# Replacements in a minibinder against a Leptospira helix-turn-helix protein

A lone phenylalanine, set in a loop, stood out from the many acidic side chains at the binding site. It belonged to the target, a DNA-binding helix-turn-helix protein from Leptospira. Every structure and outcome described here came from computation, and no affinity was measured.

Target sequence: MLEGIDLEKVKTKLNHFLDSKGFIDEELRLPDFATDVGLTTHQASYYLNRYLNMSFTDFLQFHRINEVKNMIRINANFNLLNIALECGFNSPSSFHRACIKFTGKSPRDLKKDIFSNESSSNTIPQKPKTQSDSFKDVDS

Starting 66-residue binder: SEEERAANDKLARIMALGRLLRRAAFAVRRAQRAGRPEEEVRALERKLRAAIAEITRELREIRAEI

The binder met the target with its first helix. Binder L11 and M15 lay against that phenylalanine, target F78, while binder R19 and R22 formed salt bridges with target E86. Further along, binder F26 rested on target I24 and D25, and binder R23, R30 and R33 paired with acidic target residues from D25 to D36.

Each variant was compared with the parent sequence, meaning the best design up to that point. All replacements were in the binder.

## 1. R22H

After R22H, the predicted affinity for the target was lower. Binder R22 had formed a salt bridge with target E86, and with histidine there the complex could not be modelled reliably. Histidine is shorter and mostly uncharged, so it probably could not maintain that pairing.

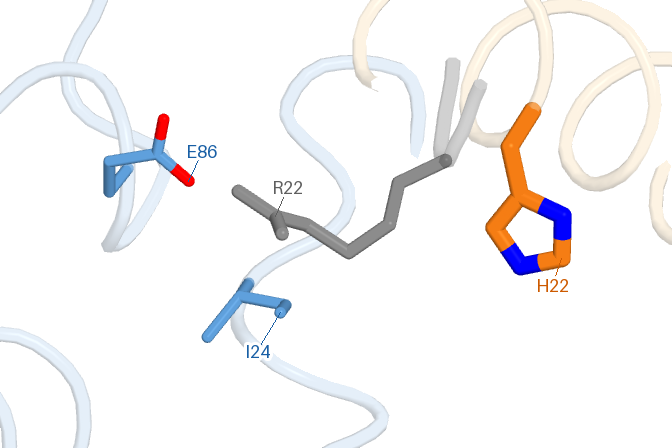
R22H near target I24 and E86, with the old side chain in gray, the new one in orange and target residues in blue. Only one of the repeated predictions is pictured each time, with dashes for its possible hydrogen bonds; some don't hold up in repeat predictions, and the text doesn't count them.

## 2. A7R and E38P

The variant with A7R and E38P looked like a wash in the prediction. Neither position 7 in the first helix nor position 38 in the second touched the target consistently, before or after, which may explain the indifference. The starting design remained the parent sequence.

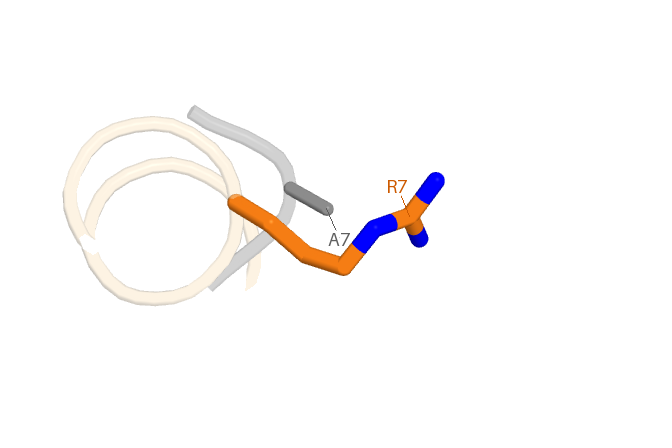
A7R, with no target residue near enough to draw.

## 3. R29G

R29G was predicted to leave the binder better able to bind the target. Neither residue at this first-helix position made a lasting contact, but others shifted. Binder R22 gained a salt bridge with target E26 and hydrogen bonds to the backbone of target L85 and E86, while binder R33 lost its salt bridge with target D32 and its packing against T35. Removing a bulky side chain may have let the helix settle differently. R29G was carried forward.

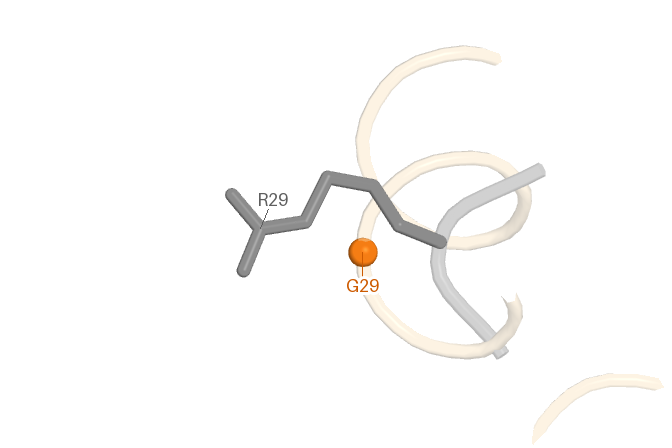
R29G, with no target residue in drawing range.

## 4. F26Y

For F26Y, the computed call was worse. Binder F26 had packed against target I24 and D25, whereas tyrosine kept only D25. The added hydroxyl may have displaced the ring from the hydrophobic isoleucine.

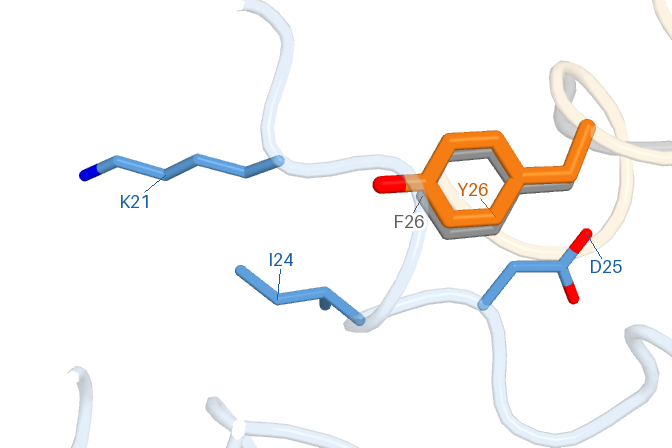
F26Y beside target K21, I24 and D25.

## 5. K10R and F26G

In this binder, K10R with F26G sharply reduced predicted binding. Binder K10, in the first helix, had no regular partner, while F26 had covered target I24 and D25. The variant found no dependable placement. Losing the ring was a plausible cause, although this comparison could not separate the two replacements.

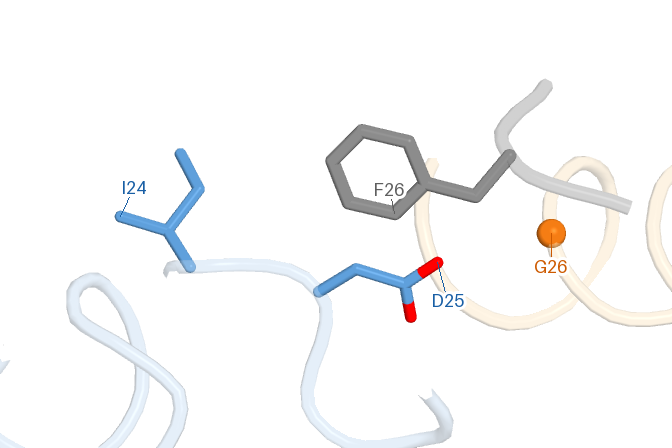
F26G beside target I24 and D25.

## 6. R23M and R33E

R23M and R33E, when placed in the parent sequence, shifted predicted binding very unfavorably. Binder R23 had paired with target E26 and leaned on E27, and binder R33 had both packed and paired with target D36. The variant's bound position was uncertain. Removing one positive charge and reversing another probably suited this acidic stretch poorly, though the share of each was unknown.

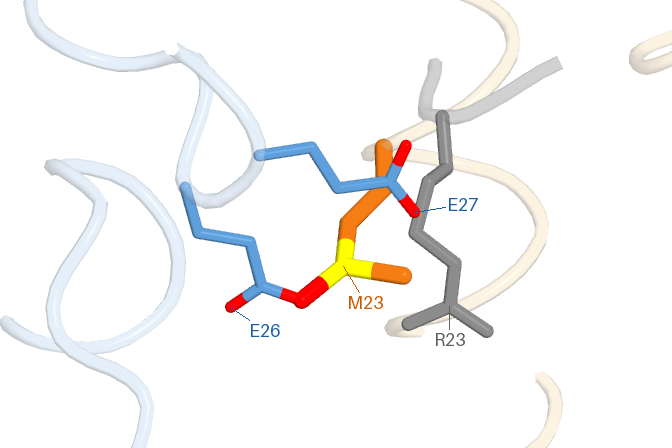
R23M near target E26 and E27.

## 7. M15Y

After M15Y, the modelled affinity was lower. Binder M15 had nestled against target F78, N82 and E86, but tyrosine only grazed F78. Binder R19 also stopped packing against target E86, as did binder R22 against target I24, although binder R30 gained packing with target D25. A rigid ring seemed to fit less well than flexible methionine.

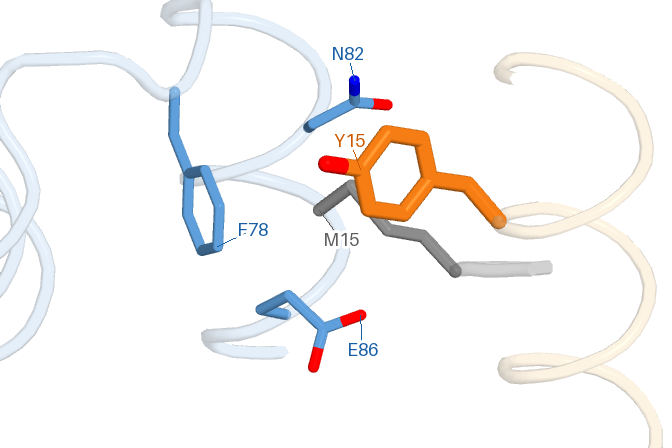
M15Y among target F78, N82 and E86.

## 8. M15Y and F26Y

The variant with M15Y and F26Y looked like a long step backward in the prediction. The parent residues had rested on separate target patches, one around F78 and one around I24, and no convincing complex emerged without them. Each tyrosine had been unfavorable alone, so the penalties probably compounded.

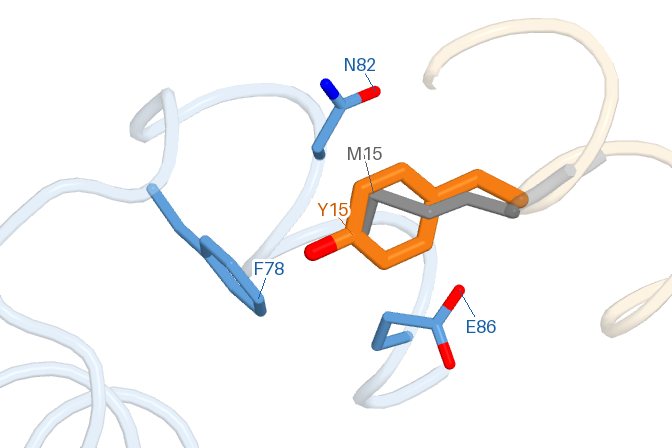
M15Y with target F78, N82 and E86, the variant overlaid on the earlier design's pose.

## 9. M15K

M15K was predicted to leave the binder less able to bind the target. In place of methionine's packing against target F78, N82 and E86, lysine merely brushed N82. Binder R19 lost both its packing and its salt bridge with target E86, and binder R22 came away from target I24. Despite the nearby acid, this position appeared to favor a nonpolar chain over a positive charge.

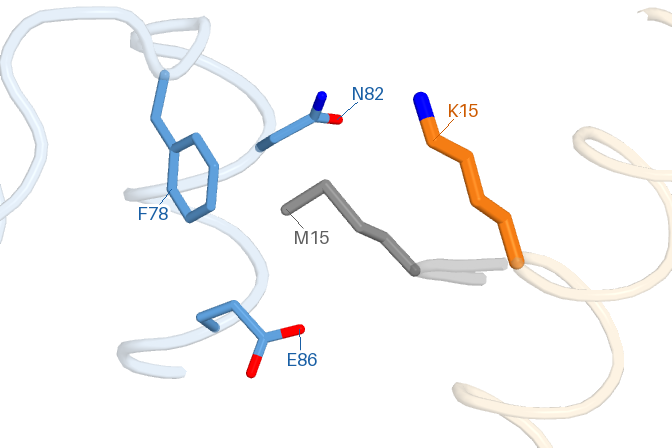
M15K among target F78, N82 and E86.

## 10. R22E

For R22E, the computed call was far worse. In the parent sequence, binder R22 had packed against target I24 and E86, formed salt bridges with E26 and E86, and hydrogen-bonded to the backbone of L85 and E86. With glutamate, the binder could not be placed with confidence. A carboxylate cannot donate those hydrogen bonds and was probably repelled by the target's glutamates.

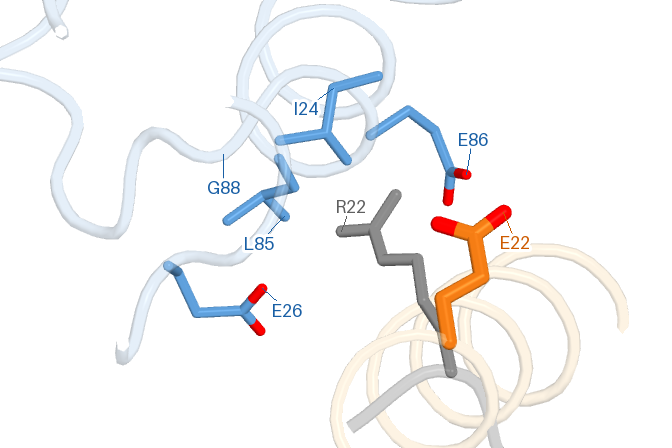
R22E with target I24, E26, L85, E86 and G88, the variant overlaid on the earlier design's pose.

## 11. N8Q and A12D

In this binder, N8Q with A12D boosted predicted binding. Neither original residue, early in the first helix, had held a contact. Binder D12 now formed hydrogen bonds with target N79 and N82, while binder Q8 lightly touched target N77, N79 and N82. Asparagine amides are good donors for a carboxylate, which offered a plausible explanation, but neither replacement was tested alone. Both joined R29G in the parent sequence.

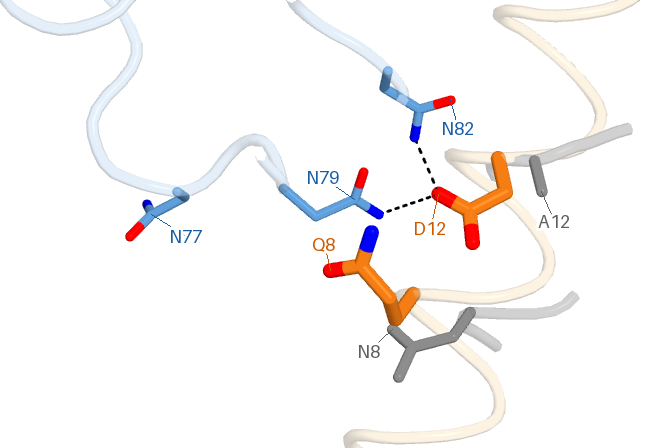
A12D and N8Q near target N77, N79 and N82.

## 12. F26N and A51V

F26N and A51V, when placed in the parent sequence, moved predicted binding steeply downward. Binder A51, in the second helix, had no stable target contact, whereas F26 had lain on target I24 and D25. No trustworthy arrangement was found for the variant. Small, polar asparagine was probably a poor substitute for the ring, though an effect of A51V could not be excluded.

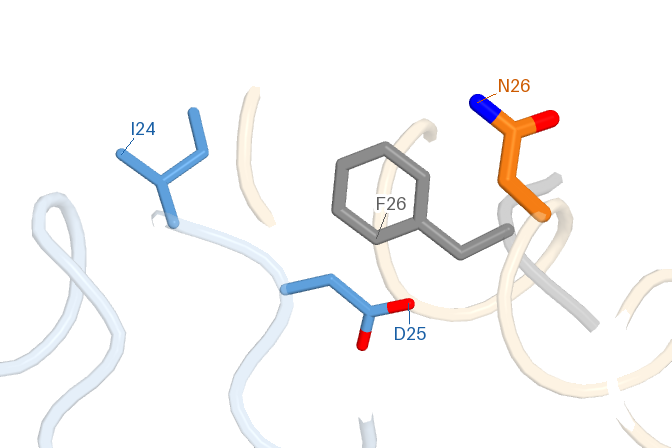
F26N beside target I24 and D25.

## 13. F26R and R30K

After F26R and R30K, the expected affinity was much lower. Binder F26 had packed against target I24 and D25, and binder R30 had formed salt bridges with target D25 and E27 while resting on E27 and D32. The variant had no well-defined binding mode. Positive charge at both positions apparently could not stand in for the original shapes, but the individual effects were unresolved.

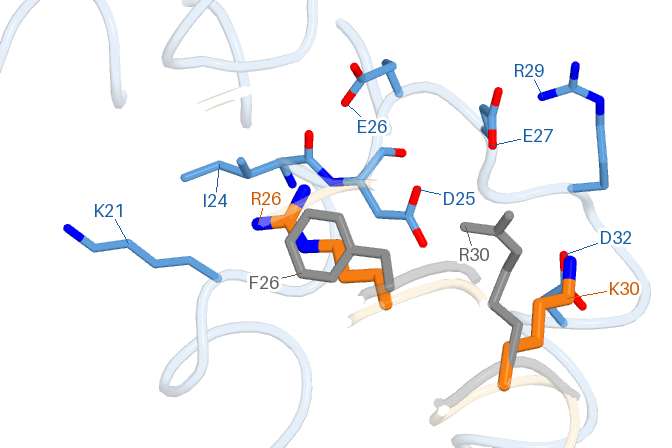
R30K and F26R with target residues including I24, D25, E27 and D32, the variant overlaid on the earlier design's pose.

## 14. R22A

The R22A variant looked like a major setback in the prediction. Binder R22 had linked target I24 and E26 with target L85 and E86, and with alanine the docking became uncertain. Because alanine brings no repulsive charge, the result suggested that arginine's own reach, charge and hydrogen bonds mattered, consistent with the histidine and glutamate variants.

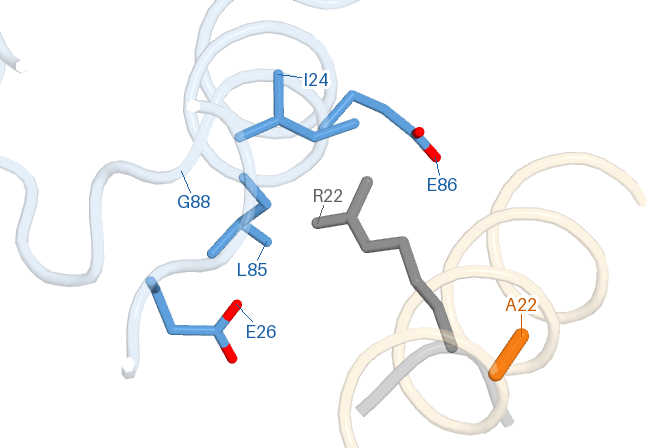
R22A near target I24, E26, L85, E86 and G88.

## 15. M15F

M15F was predicted to leave the binder far less able to bind the target. Phenylalanine retained methionine's contacts with target F78, N82 and E86, and only the packing of binder R19 against target E86 disappeared. The contacts did not explain so large a drop. Taken with M15Y, it hinted that an aromatic ring was an awkward shape here.

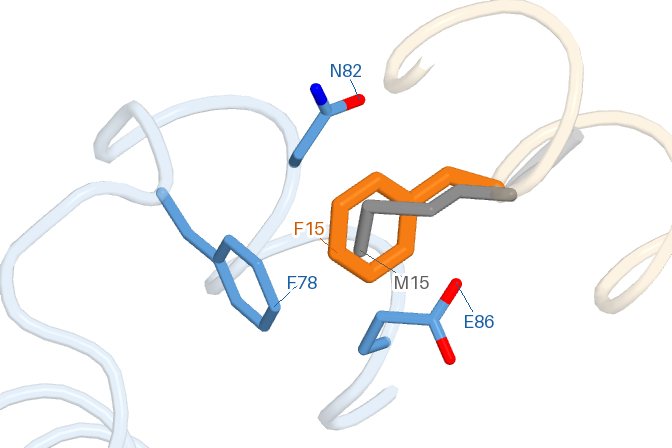
M15F among target F78, N82 and E86.

## 16. F26G

For F26G alone, the computed call was far worse. The ring that had covered target I24 and D25 was gone, and no reliable complex was obtained. Glycine offers no side chain for packing and can also loosen a helix. This supported the inference that F26G was enough to account for the loss in variant 5.

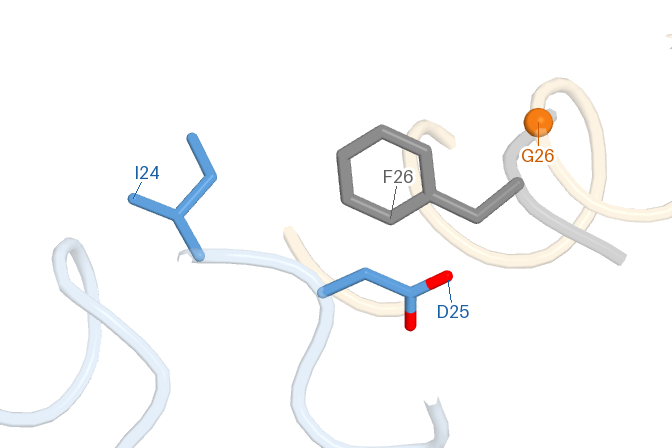
F26G next to target I24 and D25.

## 17. K10R and I55V

In this binder, K10R with I55V strengthened predicted binding. Neither position 10 in the first helix nor position 55 in the second engaged the target steadily, before or after. The only contact change was that binder R30 stopped packing against target E27, so the contacts did not explain the gain, and neither replacement could be credited alone. Both were kept.

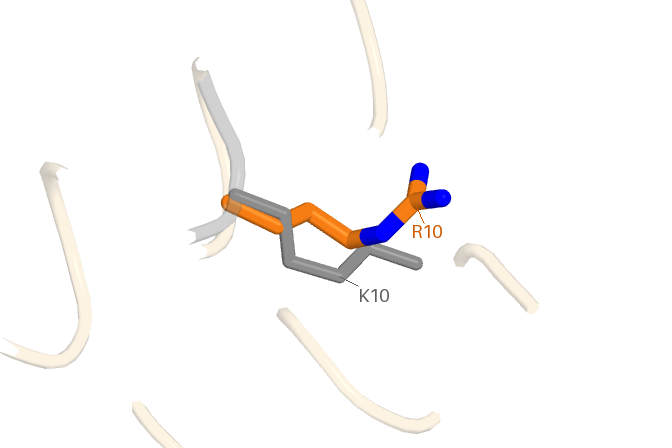
K10R, with the old binder overlaid on the new pose and no target residue near enough to draw.

## The final design and the target's preferences

Variant 17 was the best overall, carrying N8Q, K10R, A12D, R29G and I55V. Its predicted binding was far better than that of the starting design, and its interface was modelled with confidence.

Final sequence: SEEERAAQDRLDRIMALGRLLRRAAFAVGRAQRAGRPEEEVRALERKLRAAIAEVTRELREIRAEI

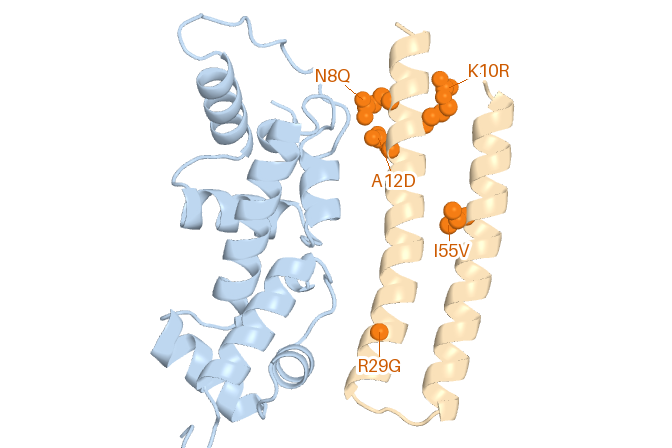
The whole final complex, with the target in pale blue, the binder in pale orange and side chains that differ from the start as orange spheres.

The predictions favored a helix that combined closely fitted nonpolar side chains with arginines facing the target's acids. The clearest preferences were for flexible methionine at binder position 15, against target F78, N82 and E86; arginine at 22, reaching target I24, E86 and the backbone of L85 and E86; and phenylalanine at 26, over target I24 and D25.

Around these, binder L11 lay on target F78, and binder R19, R23, R30 and R33 paired with target E86, E26, D25/E27 and D36, respectively. Binder D12 kept a hydrogen bond to target N82. None of these positions was varied alone, so their individual importance was less certain.

The predictions disfavored aromatic rings or lysine at binder position 15, shorter or acidic residues at 22, tyrosine or glycine at 26, and the joint loss of the arginines at 23 and 33. Variants that included asparagine or arginine at 26 also fared poorly. Every favored variant left M15, R22 and F26 intact and changed only positions that had previously made no steady contact with the target.